A binder at this site on the osmotic signal transduction-like protein from Thermus had to cover largely nonpolar strands while accommodating the charged and polar side chains among them and in nearby loops. The structures and outcomes here were not measured: they came from computationally predicted complexes, scored at the interface.

Target sequence: MEERMWIAEEKVSGARLEEICRMAGYTTSVDQDGDLVVHGDALKTLVVVNREKSVIHFACVFSFEPWVPEQDRLLFVNRVNDTTHVLRFSMKVQLPDILVVDYDLPFQGGVLESQIRFVLRLFHQGLPLLIALHGGAGLLR

Starting nanobody (VHH): QVQLVESGGGLVQVGGSLRLSCVVSGSRLYIYATGWYRQAPGKRREMVADIVFYQLIRYAGSVKGRFTISRDNAKKTSYLQMNNVKPEDTGVYYCRLLDDDDYWGQGTQVTVSS

The two are predicted to dock like this:
């Protein structure tokens, strides 16, 4: 029986998250802004503790190929959101050629390490497959 | 409140180099993007280079290979290194910071002379 590790709300930190990621087998780094970066085989995930909103923010970005019309970008975003659980796909209004994939994991009242590891698997193992399934390889750089 | 101050503009000869700086002050949670845009007389403002999220770096096709965007977080400064400049690089260069809000500097003039 695998032991569950509960993290009290006040003990959620970048250092704790880095430890969890490393123990799960990921390589990590800290960027110049102090944000945790988790390195997978196919992509990098930014992991930020937002205490104001009591969430752990996981994010990854892609750039659309320049020949992809805006309509096709929007249709792709809608298609992946229509068929995907947990992960959110969006295009920021101010950055219309960038695909953002993110998830905010609430930690108000505490959070399980297993929840954090699950989100990491969705990004690093699930996301490349999801993108390929919906024809993203021809749309994303 | 976030403020952006550009510097480093001026007159540069064709084929020359110039480095623009943008000092960022004020409070922010984290930065979605930082970038440089330019506007020539009678033209629309266009993206020159930006750094999106975790250092996804992008360049306009017209400057790729000649310009380099970078950031020094300790100095809270964004840089645009302009090499091998051309007459079409003439314009007002603006730095941009996107967090929850969209901030722009007042601009710095770059004039490329032959």
């Amino acid at each position: 029986m695998e032991e569950r590790m509960w993290i009290a709300e006040e003990k959620v930190s970048g250092a704790r998250l880095e430890e969890i990621c490393r123990m799960a087998g990921y390589t990590t780094s800290v960027d110049q802004d102090g944000d945790l970066v988790v390195h997978g085989d196919a992509l990098k995930t930014l992991v930020v503790v937002n205490r104001e909103k009591s969430v752990i923010h996981f994010a990854c970005v892609f750039s659309f190929e320049p020949w992809v019309p805006e309509q096709d970008r929007l249709l792709f975003v809608n298609r992946v959101n229509d068929t995907t659980h947990v992960l959110r796909f969006s295009m920021k209004v101010q950055l219309p050629d960038i695909l953002v994939v993110d998830y905010d994991l609430p930690f108000q009242g505490g959070v399980l390490e297993s929840q954090i590891r699950f989100v990491l698997r969705l990004f690093h193992q699930g996301l490349p497959l999801l993108i390929a399934l919906h024809g993203g390889a021809g749309l994303l750089r | 409140q976030v403020q952006l101050v550009e510097s480093g503009g001026g007159l540069v000869q064709v084929g020359g180099s110039l480095r623009l700086s943008c000092v960022v002050s004020g409070s922010r949670l984290y930065i979605y993007a930082t970038g440089w845009y330019r506007q020539a007389p009678g033209k629309r403002r266009e993206m020159v280079a930006d750094i999106v999220f975790y250092q996804l770096i992008r360049y306009a096709g017209s400057v790729k290979g000649r310009f380099t965007i970078s950031r020094d977080n300790a100095k809270k400064t964004s840089y645009l290194q302009m090499n091998n400049v051309k007459p079409e690089d003439t314009g007002v260069y603006y730095c941009r910071l996107l967090d929850d809000d969209d901030y722009w500097g007042q601009g710095t003039q770059v004039t490329v002379s032959s």

Numbering is sequential along each chain and follows no antibody scheme. At the start, the binder's CDR2 lay against the strands, with its Arg58 paired to target Asp97. CDR1 touched target Lys92, CDR3 met target Gln94 and Leu95, and the framework reached target Gln32 and Asp33. Each round was built on, and compared with, the best design so far, called the parent sequence.

## Round 1: Y54W/R58M

The CDR2 pair Y54W/R58M ranked worse than the starting design and was dropped. Binder Tyr54 had rested on target Asp31, Val37, Lys44 and Leu46, while Arg58 had supplied a salt bridge that methionine cannot form. The variant could not be placed reliably, so added bulk and lost charge both remained possible causes.

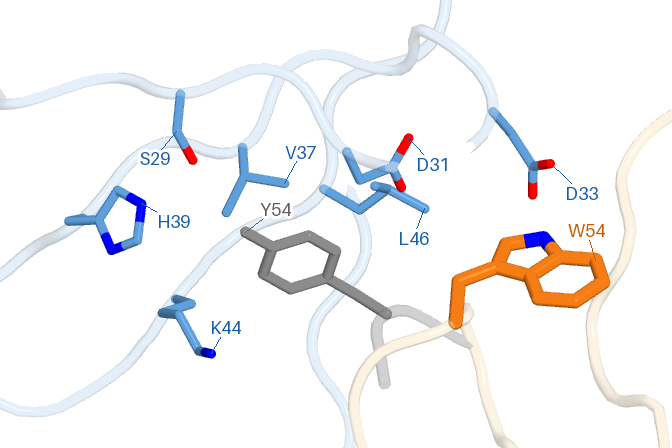
Y54W is shown with the old side chain gray, the new one orange and target residues, including Asp31, Val37, Lys44 and Leu46, blue. Throughout, dashed lines are the polar contacts of just the one model drawn; only those that persist from model to model count as bonds in the text.

## Round 2: F53V/R58E

F53V/R58E was disfavored by the calculation and discarded. Binder Phe53 had covered target Val61 and Val100, and valine offered less reach. Glutamate at 58 may also have repelled target Asp97, but no dependable binding geometry emerged to check either idea.

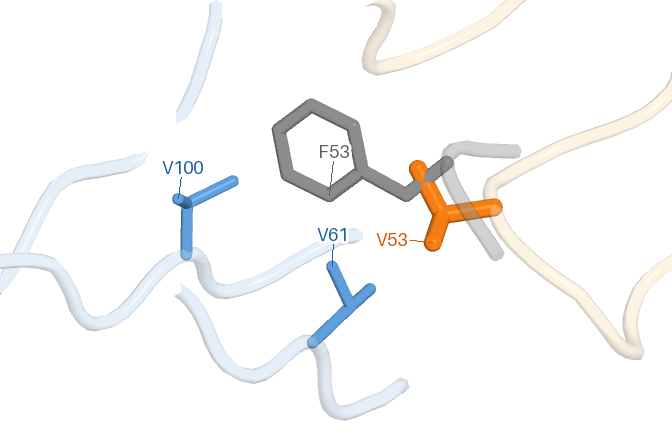
F53V is shown beside target Val61 and Val100.

## Round 3: Y30R

With Y30R in CDR1, predicted binding was far stronger, and the variant became the parent sequence. Binder Tyr30 had only grazed target His57, whereas arginine formed a salt bridge with target Asp35 and lay against Val48. A charge on a long aliphatic stem probably suited this pairing of acid and nonpolar surface. The binder also shifted: its Val52 moved from target Ile98 to Val61, and its Tyr32 left target Lys92.

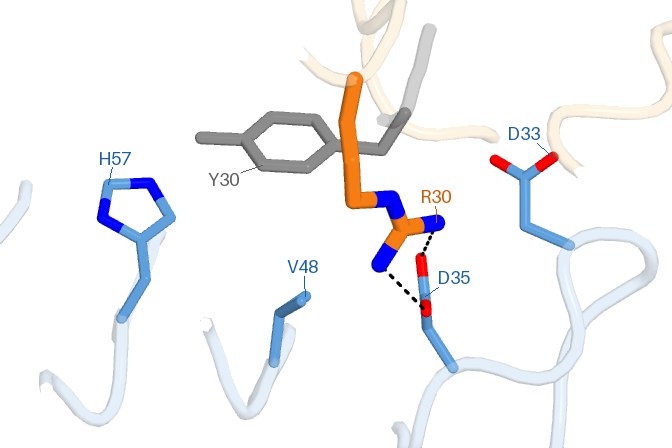
Y30R is shown with target Asp33, Asp35, Val48 and His57.

## Round 4: R30H

R30H was inferior by the score, so arginine stayed. Histidine kept the contact with target Val48 but lost the salt bridge to Asp35, and several contacts of the starting design returned. Since histidine is shorter and mostly neutral, this suggested that arginine's charge and reach mattered.

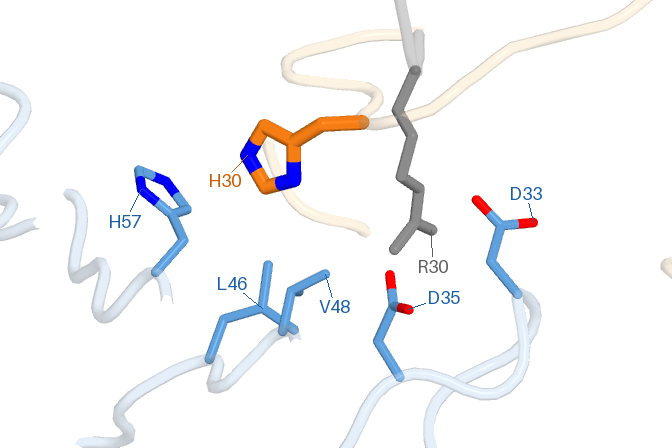
R30H is shown near target Asp35, Leu46 and Val48.

## Round 5: A33I/D100E

A33I/D100E ranked far worse and was set aside. Binder Ala33 in CDR1 had sat against target Lys92, while Asp100 in CDR3 had only brushed target Gln94. A branched isoleucine may have crowded the interface, but the modelled complex was too uncertain to assign blame.

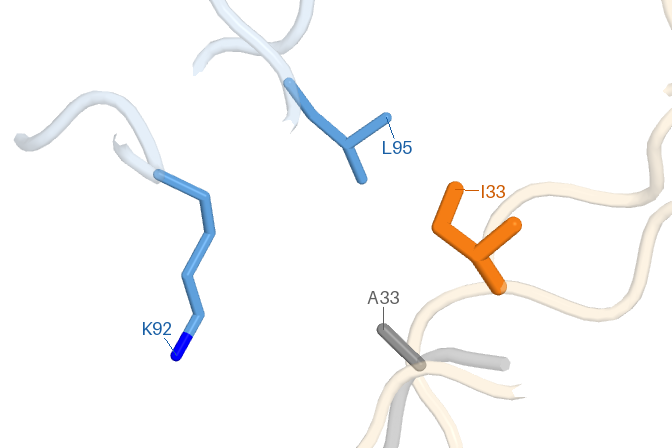
A33I is shown beside target Lys92 and Leu95.

## Round 6: R30P/L56E

By the model, R30P/L56E was far less likely to bind, and the parent sequence stood. Proline could not pair with target Asp35 and may have distorted CDR1. Glutamate put a charge where binder Leu56 had touched target Val61 and Ile98. Either could explain why no convincing arrangement was found.

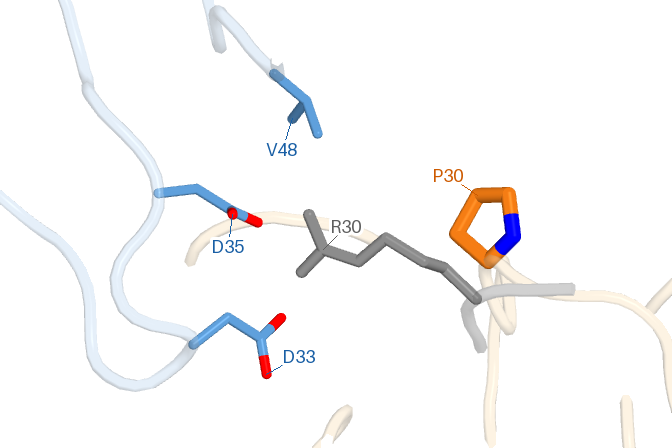
R30P, laid onto the earlier design's pose, is shown with target Asp33, Asp35 and Val48.

## Round 7: Y32F/L98I

The calculation favored Y32F/L98I, and both changes were carried forward. In CDR1, Tyr32 had scarcely reached target Val48, but Phe32 nestled among target Val61, Lys92, Leu95, Ile98 and Val100. Losing the hydroxyl plausibly made the ring easier to bury. The binder's own Ile98 met target Gln94 and Leu95 as leucine had, and binder Arg58 gained a hydrogen bond to target Ser63. Neither change was tested alone.

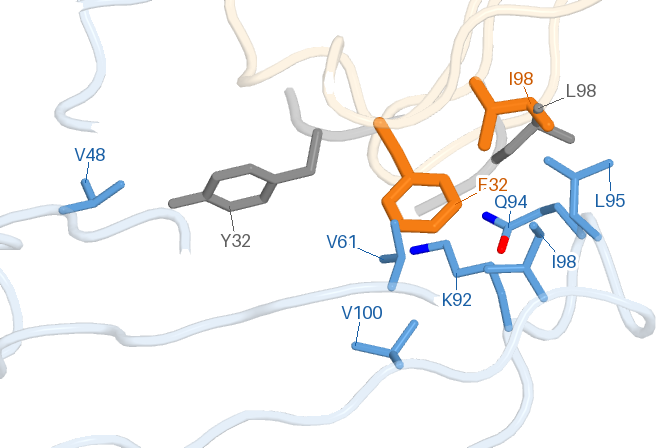
Y32F/L98I is shown with target Val61, Lys92, Gln94, Leu95, Ile98 and Val100.

## Round 8: F32L/D101G

Predicted binding was weaker with F32L/D101G, which was not kept. Of the ring's former partners, binder Leu32 retained only target Lys92, while position 101 in CDR3 stayed at the fringe of target Gln94. The smaller side chain probably left the nonpolar patch underfilled.

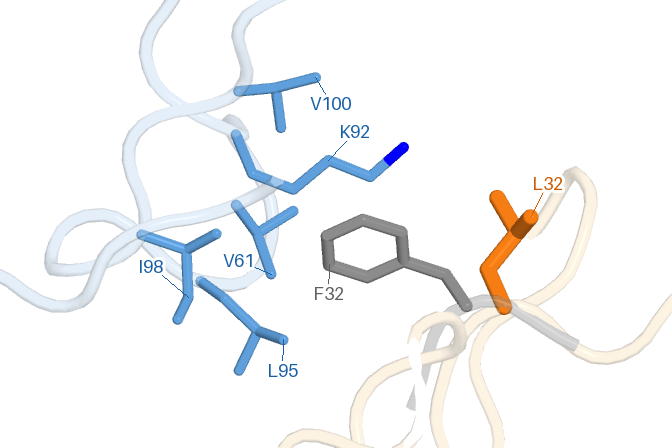
F32L is shown among target Val61, Lys92, Leu95, Ile98 and Val100.

## Round 9: Q55I/D101G

Q55I/D101G was superior by the score and became the parent sequence. In CDR2, Gln55 had touched target Val61 and hydrogen-bonded to its backbone. Isoleucine traded that bond for packing across target Val37, Lys44, Cys60 and Val61. Binder Gly101 again made little contact, so nonpolar coverage of the strands was the likelier, though unproven, explanation.

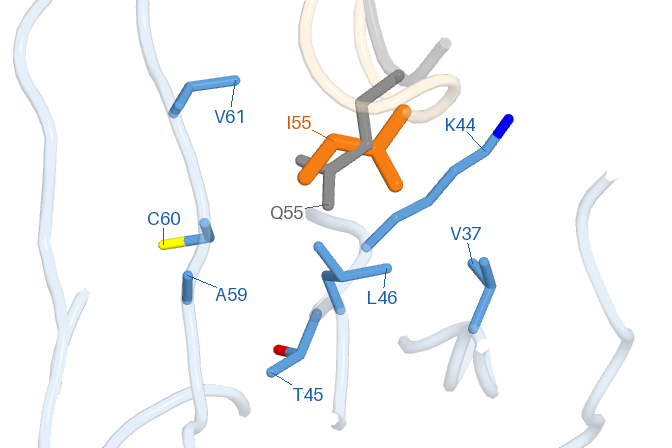
Q55I is shown with target Val37, Lys44, Cys60 and Val61.

## Round 10: I55R/R96S

The calculation strongly disfavored I55R/R96S, and it was dropped. Arginine brought a charge to the position where binder Ile55 had covered mostly nonpolar strand surface. In CDR3, serine was probably too short to replace the hydrogen bond from Arg96 to the backbone of target Gln94. Without a trustworthy complex, both explanations stayed tentative.

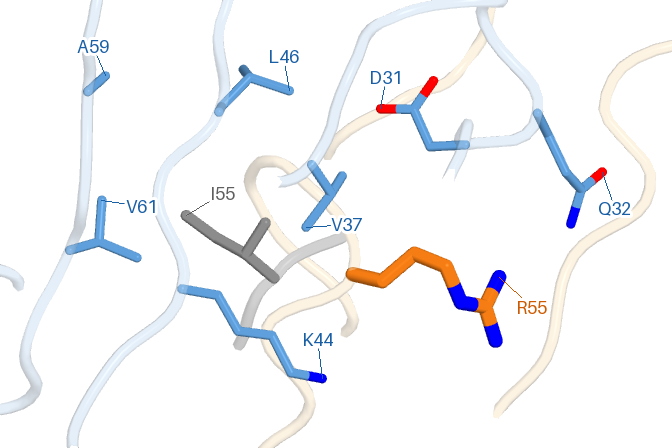
I55R, laid onto the earlier design's pose, is shown with target Val37, Lys44, Leu46 and Val61.

## Round 11: R96Y

On its own, R96Y ranked worse, so the binder kept Arg96. Tyrosine lost the hydrogen bond to the backbone of target Gln94 and merely skimmed Leu95. The rigid ring apparently could not position a donor as the flexible arginine had.

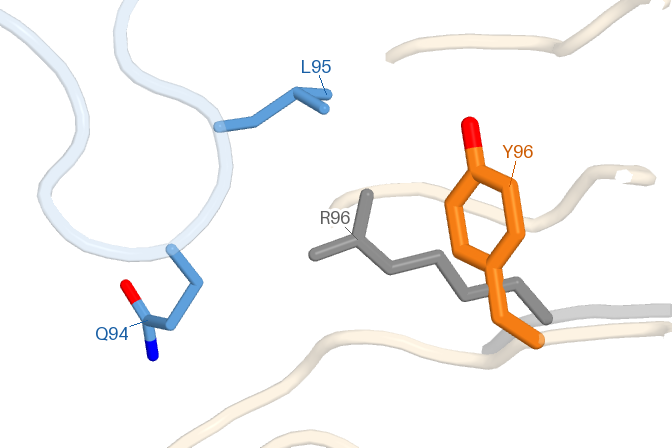
R96Y is shown beside target Gln94 and Leu95.

## Round 12: F53R

F53R left predicted binding about the same, and the parent sequence was retained. Binder Phe53 had contacted target Leu46 and Val61. Arginine kept the former, lost the latter and added a salt bridge to target Asp35, which perhaps offset the missing packing.

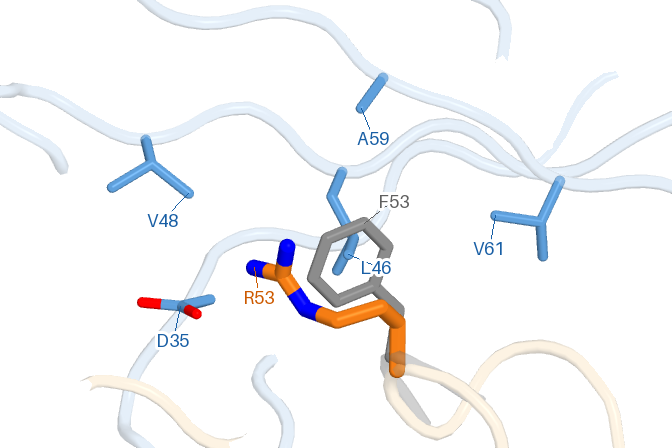
F53R is shown with target Asp35, Leu46 and Val61.

## Round 13: V52Y/G101L

V52Y/G101L was far inferior by the score and was discarded. Binder Tyr52 reached beyond target Val61 to Leu95 and Ile98, but its CDR2 neighbours lost contacts: Phe53 with target Val61, Ile55 with target Lys44, and Arg58 with target Ser63. The larger ring may have displaced them. Binder Leu101 hardly met the target, though replacing glycine could have strained CDR3.

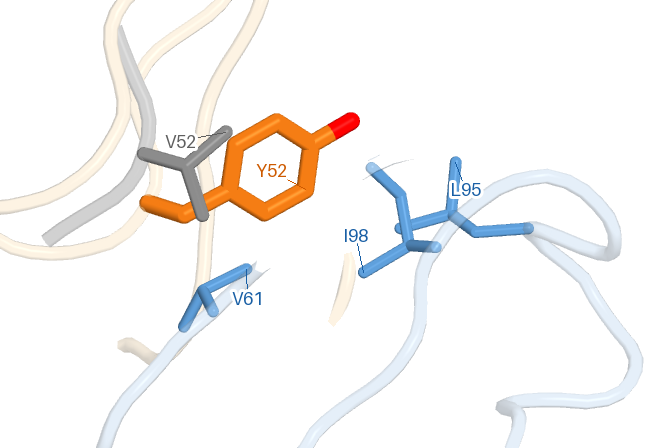
V52Y is shown against target Val61, Leu95 and Ile98.

## Round 14: F53L/Y54S

F53L/Y54S was more likely to bind, by the model, and became the parent sequence. Binder Leu53 still covered target Leu46 and Val61. Where Tyr54 had leaned on target Asp31 and Gln32, serine hydrogen-bonded to Asp31. Binder Val52 gained target Ile98 and Ile55 gained target Leu46, although framework Arg71 lost its salt bridge to target Asp33. Together, the smaller side chains may have let CDR2 settle more snugly.

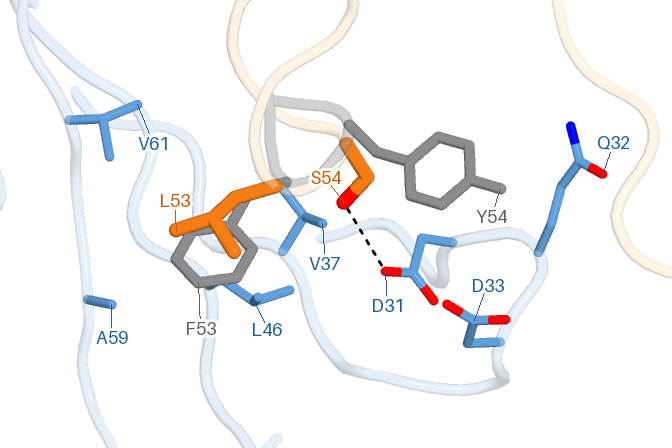
F53L/Y54S is shown with target Asp31, Gln32, Leu46 and Val61.

## Round 15: I98L/D102G

The CDR3 pair I98L/D102G gave weaker predicted binding and was not adopted. Binder Leu98 still met target Gln94 and Leu95, but Gly102 gave up most of the aspartate's contact with Gln94. Binder Phe32 also exchanged target Val61 and Ile98 for Leu95. These losses may have outweighed new polar contacts, including a salt bridge from binder Arg28 to target Asp33.

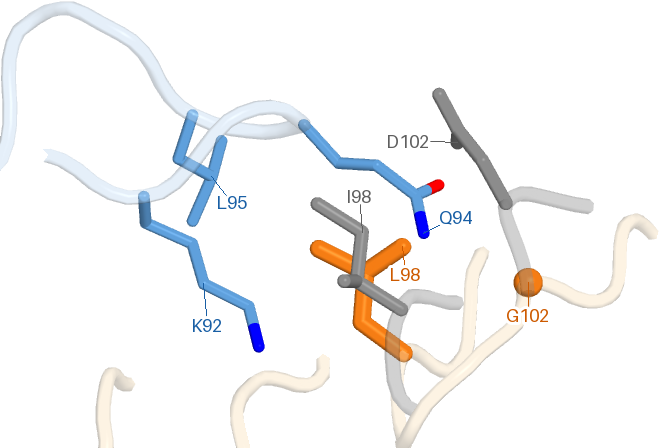
I98L/D102G is shown near target Lys92, Gln94 and Leu95.

## What the predictions favored

The best design came from round 14 and ranked far better than the start, with a confidently predicted interface. It carried Y30R/Y32F/F53L/Y54S/Q55I/L98I/D101G.

Final sequence: QVQLVESGGGLVQVGGSLRLSCVVSGSRLRIFATGWYRQAPGKRREMVADIVLSILIRYAGSVKGRFTISRDNAKKTSYLQMNNVKPEDTGVYYCRLIDDGDYWGQGTQVTVSS

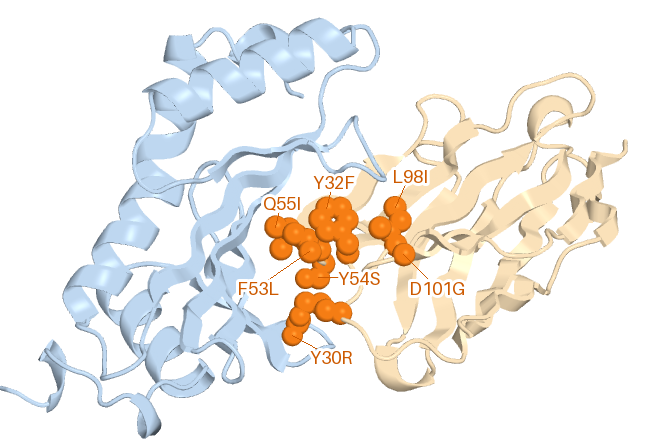
The whole final complex is shown with the target pale blue, the binder pale orange and side chains that differ from the start as orange spheres.

The predictions favored a nonpolar centre around target Val61, built from an aromatic Phe32 and aliphatic residues at binder positions 52, 55 and 56. Binder position 53 was more permissive, accommodating phenylalanine, leucine or arginine.

Around that centre, they favored matched polar partners. Single changes supported binder Arg30 against target Asp35 and binder Arg96 against the backbone of target Gln94. Evidence for the rest, as for most of the centre, came from paired changes: a small donor at 54 for target Asp31, arginine at 58 for target Asp97, and binder Ile98 and Asp102 beside target Gln94.

The calculations argued against removing those arginines or shrinking Phe32. Added bulk at binder positions 33 or 52 and charge at 55 or 56 also looked best avoided, though each was seen only alongside another change.